The target is a PilZ domain-containing protein from Sphingomonas.

Target sequence: MFAARVQPERRQSERDEVFYRTRASAVGLGSFSAQVVNISANGFMARTEAEVAIGQTLSIRLPVIGEVKAEVRWSLGGRIGCQFVRMIDLASYLELLGTLLKEAR

Starting minibinder sequence: SNEEKLEVAMEFLKANGIEEMLAADDWQTEEFRESLLDRVLFVIFMYLGIGNPEELEEYGESIVDEVLEARENGEDNGMEIIENRLEEILQ

Co-folded model of the target and the binder:
């Protein structure tokens, strides 16, 4: 009898995908979990179970730059697309990306 | 310009592992579909500048469906499909 192989779980997008679980907050919703799945200097997309409304302003905690504000621009099937109130400057953004790819807190 | 928007969108996708993802053997799973949709929606939103939810859903789902259909037919042209569709959206 040979040993059973443990089948690895379905791999989420490999280590090349930005993935960062954090907390966000909004007026009327308090604090909630958000999983950032894509980010740029101008905004991000996250998955969340929170029912945020289009036009609502979030505060979200990110490495390097701390708590930042973004406006919800769209919501689809548990995904939210958000635009930062102020674009992250390039140097801070590159440092943020490096942190997200290696060790996010 | 539209050409610059397309170039930046494609560069973002490549930098975030789209080519490796499109070659993955788990392409028939719901998790694969959702991950591909995440990336496509983000670039349409962030780099093509489309924030209308109905357009985002239509474009995103359509592109993902086309990529998966091509893969089902044995084709290895997902990147070309994405690029061509993003270019069409910009026109």
């Amino acid at each position: 009898m040979f040993a059973a192989r443990v089948q690895p779980e379905r791999r989420q997008s490999e280590r090349d995908e930005v993935f960062y679980r954090t907390r966000a907050s909004a007026v009327g919703l308090g604090s909630f979990s958000a999983q950032v799945v894509n980010i740029s200097a101008n905004g991000f997309m996250a998955r969340t179970e929170a029912e945020v409304a289009i036009g609502q302003t979030l505060s979200i905690r990110l490495p390097v730059i701390g708590e930042v504000k973004a406006e919800v621009r769209w919501s689809l099937g548990g995904r939210i697309g958000c635009q930062f109130v102020r674009m992250i400057d390039l140097a801070s953004y590159l440092e943020l990306l490096g942190t997200l790819l290696k060790e996010a807190r | 310009s539209n050409e610059e928007k397309l170039e930046v969108a494609m560069e973002f996708l490549k930098a975030n592992g789209i080519e490796e993802m499109l070659a993955a053997d788990d392409w028939q799973t719901e998790e694969f579909r959702e991950s591909l949709l995440d990336r496509v929606l983000f670039v349409i939103f962030m780099y093509l500048g489309i924030g209308n939810p109905e357009e985002l859903e239509e474009y995103g789902e359509s592109i993902v469906d086309e990529v998966l259909e091509a893969r089902e037919n044995g084709e290895d042209n997902g990147m070309e499909i994405i690029e061509n569709r993003l270019e069409e959206i910009l026109q």

Every structure and outcome below is a computer prediction, and none has been confirmed by experiment.

Round 1 changed the binder's glutamate 31 to aspartate and leucine 56 to tryptophan. Of the two designs, the starting one was by far the better predicted binder, so it remained the template, the best design so far and the basis for the next substitution. Glu31 had no steady partner, while Leu56 rested against the target's Trp74. The variant could not be placed reliably on the target. A bulky tryptophan may have crowded Trp74, but neither substitution was tested alone.

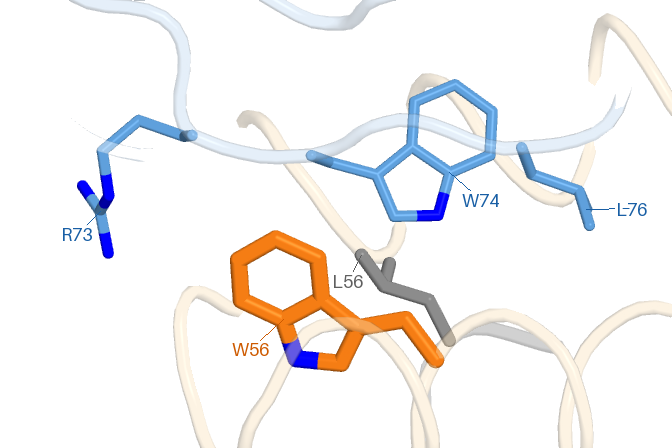
Leucine 56 to tryptophan, with the old side chain in gray, the new one in orange and the target's Arg73, Trp74 and Leu76 in blue. These views use one predicted model apiece and draw its polar contacts as dashes; the text counts only contacts that most of the models share.

Round 2 tried aspartate 26 to glutamine and phenylalanine 32 to tryptophan, a pair that would be expected to leave binding about the same. Neither position made steady contact with the target before or after, and the template was kept.

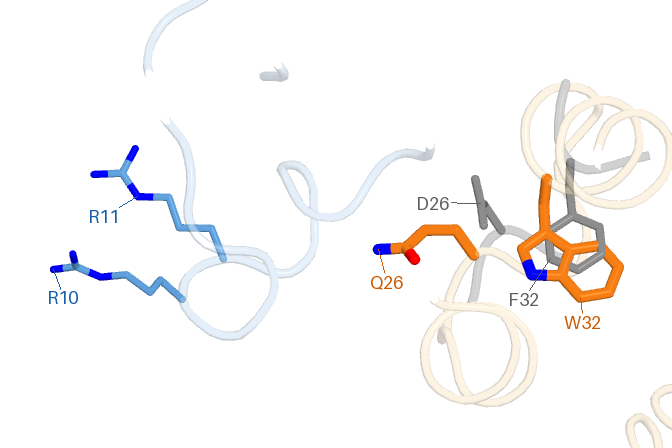
Aspartate 26 to glutamine and phenylalanine 32 to tryptophan, with the target's Arg10 and Arg11.

With phenylalanine 12 to tyrosine and phenylalanine 32 to tyrosine introduced in round 3, predicted affinity rose, and the variant became the template. Phe12 had only grazed the target's Asn38 and Ile39, whereas Tyr12 lay against Asn38 and hydrogen-bonded to it. Position 32 still had no steady partner, and the binder's Leu41 gained contact with the target's Arg79. Tyrosine's added hydroxyl suits an asparagine amide, which makes position 12 a plausible source of the gain, though the two substitutions were not separated.

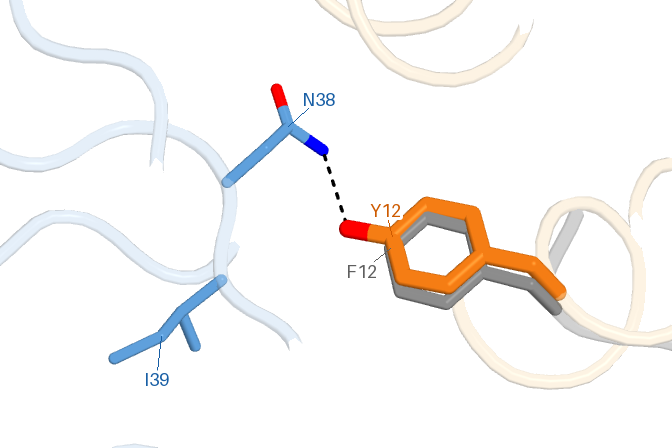
Phenylalanine 12 to tyrosine, with the target's Asn38 and Ile39.

In round 4, following methionine 21 to leucine and glutamate 57 to lysine, computed affinity decreased sharply, and both were dropped. Leu21 reached the target's Arg15, where Met21 had made no lasting contact, and Lys57 leaned on the target's Leu76 just as Glu57 had. These contacts do not explain the loss. The charge reversal or altered packing within the binder may have contributed.

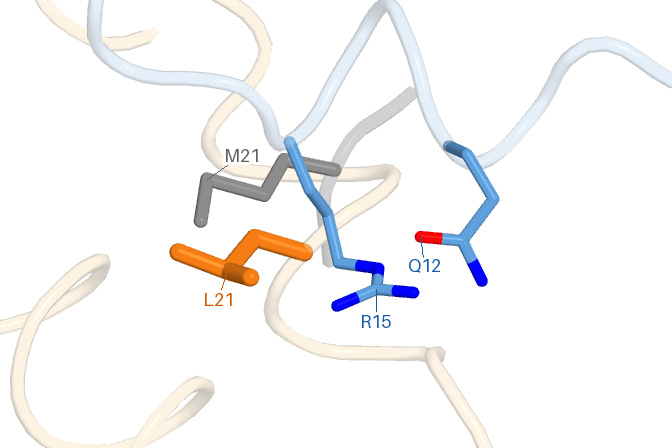
Methionine 21 to leucine, with the target's Gln12 and Arg15.

Round 5 changed aspartate 38 to glutamine and arginine 39 to tyrosine. With both present, the binder's modelled hold loosened greatly, so the template stayed. Asp38, on helix 3, had formed salt bridges with the target's Arg47 and Arg79 while sitting against its Val37 and Met45. Arg39 had only brushed the target's Glu17 and Asn38. No dependable binding arrangement emerged for the variant. Losing a negative charge beside two arginines is a likely cause, although the tyrosine may share the blame.

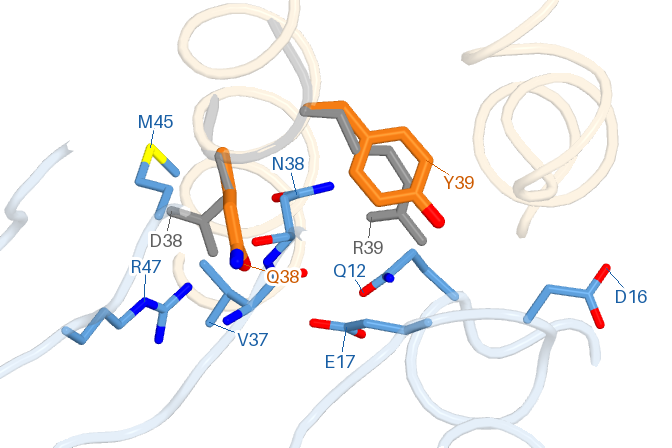
Aspartate 38 to glutamine and arginine 39 to tyrosine, laid onto the template's pose, with target residues including Glu17, Val37, Asn38, Met45 and Arg47.

Round 6 took aspartate 26 to threonine, which would be expected to make little difference to binding. This loop residue had skimmed the target's Arg11 and Gln12, and threonine found no steady partner. Such faint contacts apparently counted for little, and Asp26 stayed.

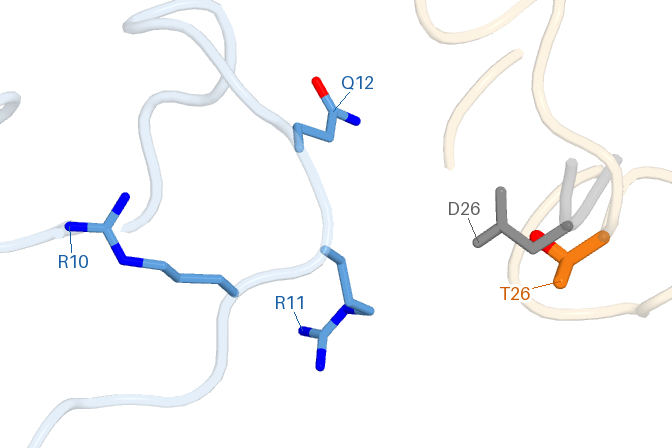
Aspartate 26 to threonine, with the target's Arg10, Arg11 and Gln12.

With leucine 41 to methionine in round 7, predicted affinity held steady. Leu41 lay against the target's Met45 and Arg79, and Met41 against its Trp74 and Arg79. One hydrophobic contact seems to have been traded for another of similar worth, and the template kept its leucine.

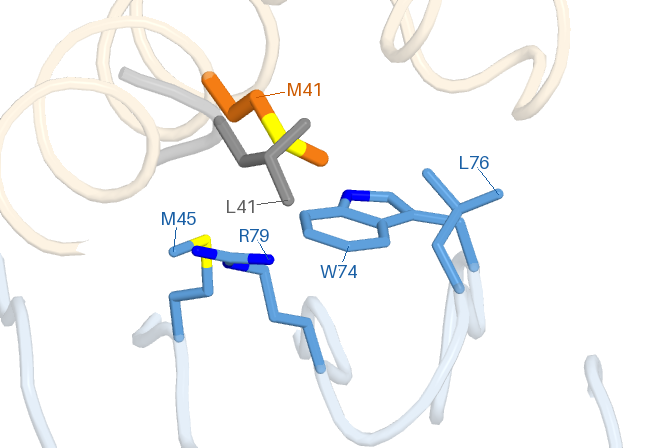
Leucine 41 to methionine, with the target's Met45, Trp74, Leu76 and Arg79.

Following proline 53 to alanine in round 8, computed affinity increased, and the substitution was carried forward. Both residues only grazed the target's Trp74, Ser75 and Leu76, and proline also brushed its Ile54, so the contacts do not account for the gain. Position 53 lies in helix 4, and alanine, which lacks proline's backbone ring, may have let that helix settle more comfortably.

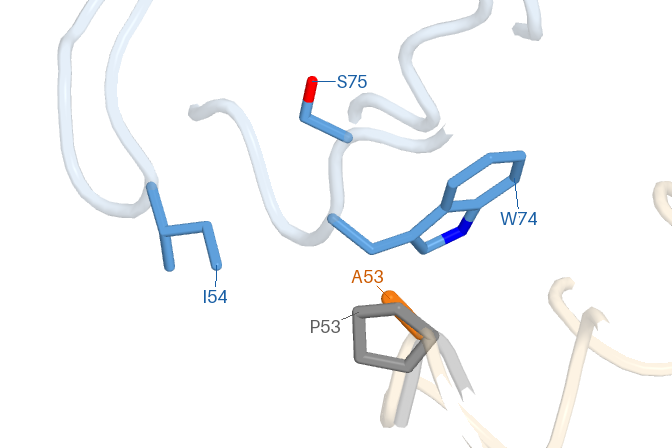
Proline 53 to alanine, with the target's Ile54, Trp74 and Ser75.

Round 9 changed glycine 51 to aspartate, and the binder's predicted hold tightened. The loop glycine had made only glancing contact with the target's Arg73 and Trp74, while aspartate formed a salt bridge with Arg73. Elsewhere, the binder's Arg39 gained a salt bridge to the target's Glu17. Giving Arg73 an oppositely charged partner is the simplest explanation, and Asp51 joined the template.

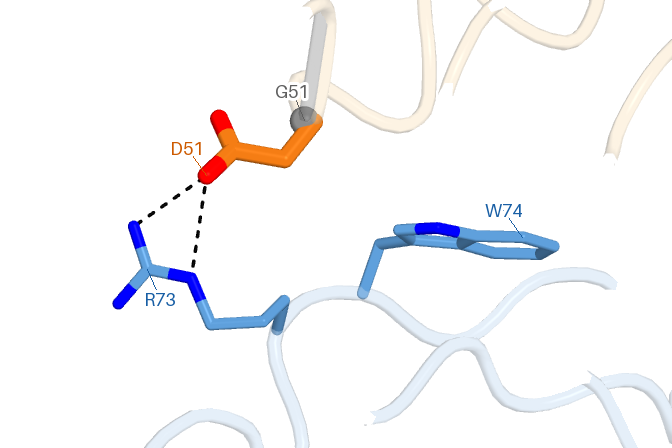
Glycine 51 to aspartate, with the target's Arg73 and Trp74.

Round 10 tested phenylalanine 42 to threonine. Between this variant and the template, the template was much the better predicted binder and was retained. Phe42, on helix 3, had spread across the target's Asn38, Ile39, Ser40, Phe44 and Met45, of which threonine reached only Asn38. The binder shifted, and although its Leu41 and Met46 found new contacts, Ser35 lost a hydrogen bond to the target's Glu17, Phe45 left the target's Arg73 and Met46 left the target's Asn42. A small polar side chain apparently could not replace the ring as an anchor.

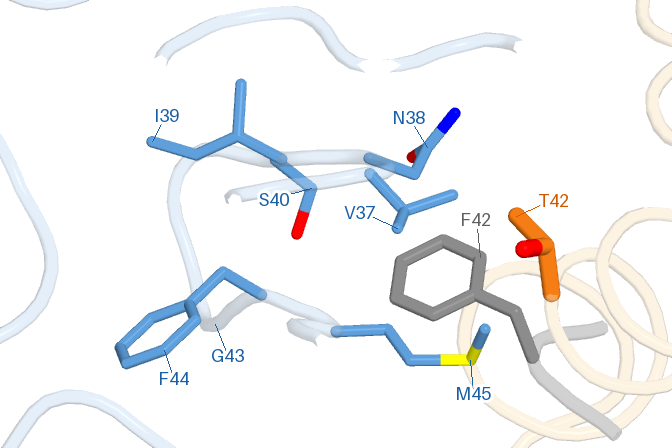
Phenylalanine 42 to threonine, with target residues including Asn38, Ile39, Ser40, Phe44 and Met45.

Round 11 changed arginine 39 to lysine, which would be expected to leave binding much as it was. Lysine kept the positive charge but lost the salt bridge to the target's Glu17, merely brushing that residue and Asn38. The binder's Asp38 gained a backbone hydrogen bond to the target's Asn38, and Phe42 reached the target's Gly43. Either the bridge was worth little or these gains offset it, and Arg39 stayed.

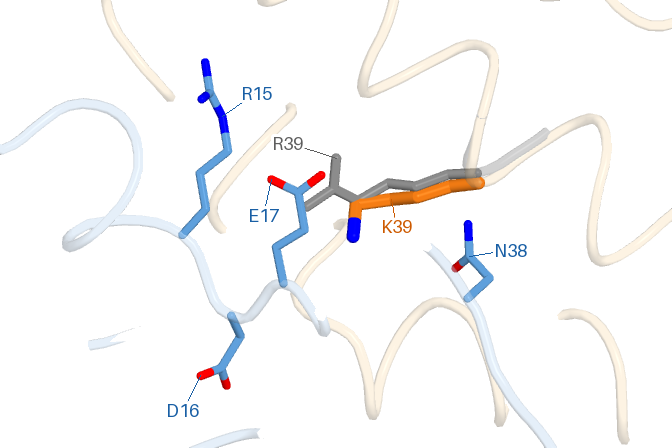
Arginine 39 to lysine, with the target's Arg15, Asp16, Glu17 and Asn38.

With aspartate 25 to lysine introduced in round 12, modelled affinity held steady, and the template was unchanged. Neither residue at this loop position had a steady target partner, which probably explains why reversing the charge was tolerated.

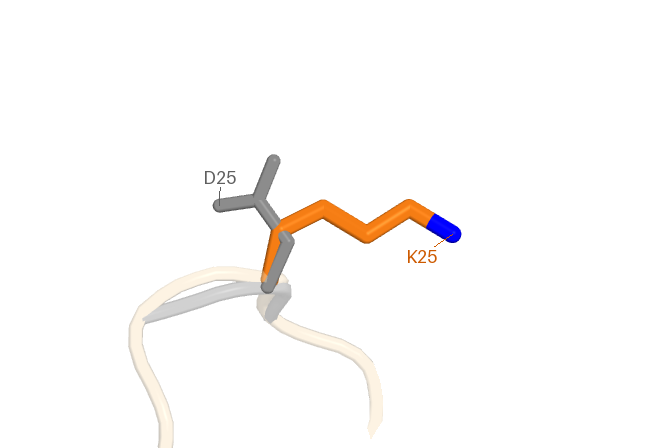
Aspartate 25 to lysine, with the old binder laid onto the new pose and no target residue close enough to draw.

After phenylalanine 45 to tryptophan in round 13, predicted affinity was maintained. Phe45, on helix 3, sat against the target's Arg73, Trp74, Gly81 and Cys82. Tryptophan kept those neighbors and added the target's Phe44, while the binder's Leu41 reached the target's Leu76. The site seems to accept a larger ring without rewarding it, so Phe45 remained.

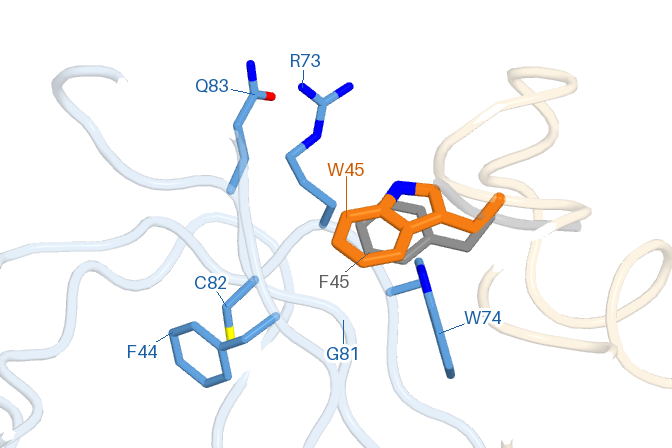
Phenylalanine 45 to tryptophan, with the target's Phe44, Arg73, Trp74, Gly81, Cys82 and Gln83.

Round 14 combined glutamate 31 to asparagine with arginine 39 to glutamate. With both in place, the computed hold stayed about the same, and neither was kept. Position 31 grazed the target's Arg15 before, and its Arg15 and Asp16 afterward. Glu39 exchanged the salt bridge to the target's Glu17 for a hydrogen bond to its Asn38, again suggesting that the bridge was dispensable.

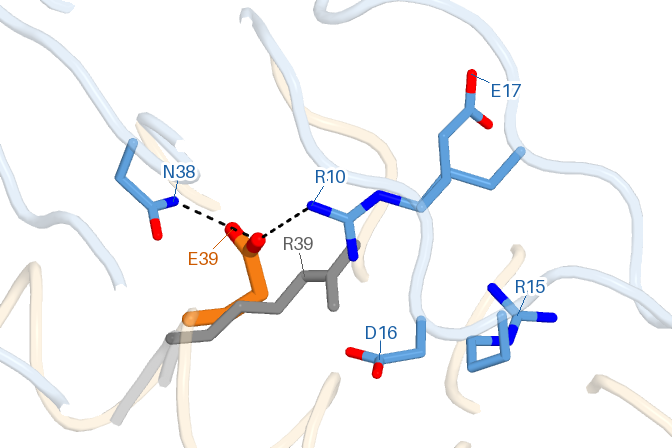
Arginine 39 to glutamate, with the target's Arg10, Arg15, Asp16, Glu17 and Asn38.

Round 15 changed tyrosine 32 to aspartate, and neither variant nor template was clearly the better predicted binder. Tyr32 by now rested against the target's Arg15, which aspartate scarcely reached despite its complementary charge. The ring's contact seems to have mattered little, or was balanced by small gains at the binder's Ser35 and Phe42. Tyr32 stayed.

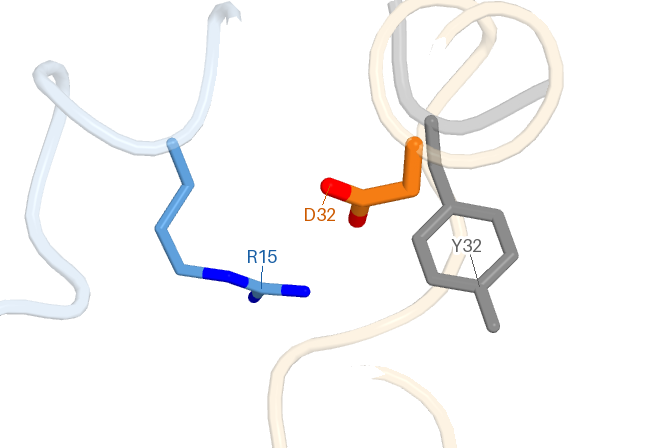
Tyrosine 32 to aspartate, with the target's Arg15.

Round 16 took arginine 39 to asparagine, which would be expected to leave binding essentially untouched. Like glutamate, asparagine gave up the salt bridge to the target's Glu17 and hydrogen-bonded to its Asn38. The binder's Asp38 also no longer sat near the like-charged Glu17, which may have helped compensate. The template was kept.

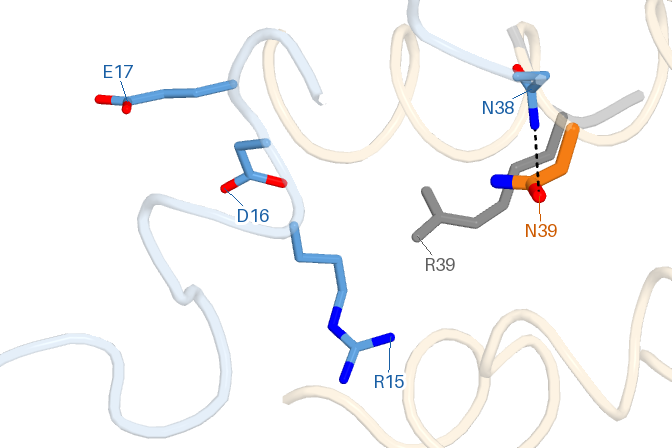
Arginine 39 to asparagine, with the target's Arg15, Asp16, Glu17 and Asn38.

The best design overall was the template from round 9, predicted to bind far better than the start and with a confidently modelled interface. It carried phenylalanine 12 to tyrosine, phenylalanine 32 to tyrosine, proline 53 to alanine and glycine 51 to aspartate.

Final sequence: SNEEKLEVAMEYLKANGIEEMLAADDWQTEEYRESLLDRVLFVIFMYLGIDNAEELEEYGESIVDEVLEARENGEDNGMEIIENRLEEILQ

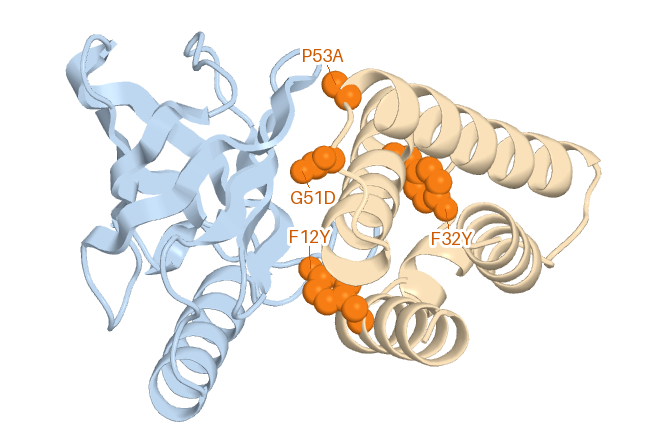
The final complex, with the target in pale blue, the binder in pale orange and the side chains that differ from the start as orange spheres.

Against this target, the predictions favor a binder that lays helix 3 across the target's strands. They favor a large aromatic side chain at position 42, covering the target surface around Ile39 and Phe44, and another ring at 45 beside the target's Trp74, where phenylalanine and tryptophan did equally well. Leucine or methionine serves at 41. Around this core, acidic binder residues meet target arginines: Glu34 pairs with Arg79, Asp38 with Arg47 and Arg79, and Asp51 with Arg73. Alanine is preferred to proline at 53, and a tyrosine at 12 that hydrogen-bonds to the target's Asn38 probably helps. Binder positions 25, 26 and 32 look permissive, and 39 accepted lysine, glutamate and asparagine.

The clearest thing the predictions warn against is replacing the ring at 42 with a small polar residue such as threonine. Neutralizing Asp38, enlarging Leu56 and reversing the charge of Glu57 also look risky, but each came with a second substitution, so those warnings are less certain.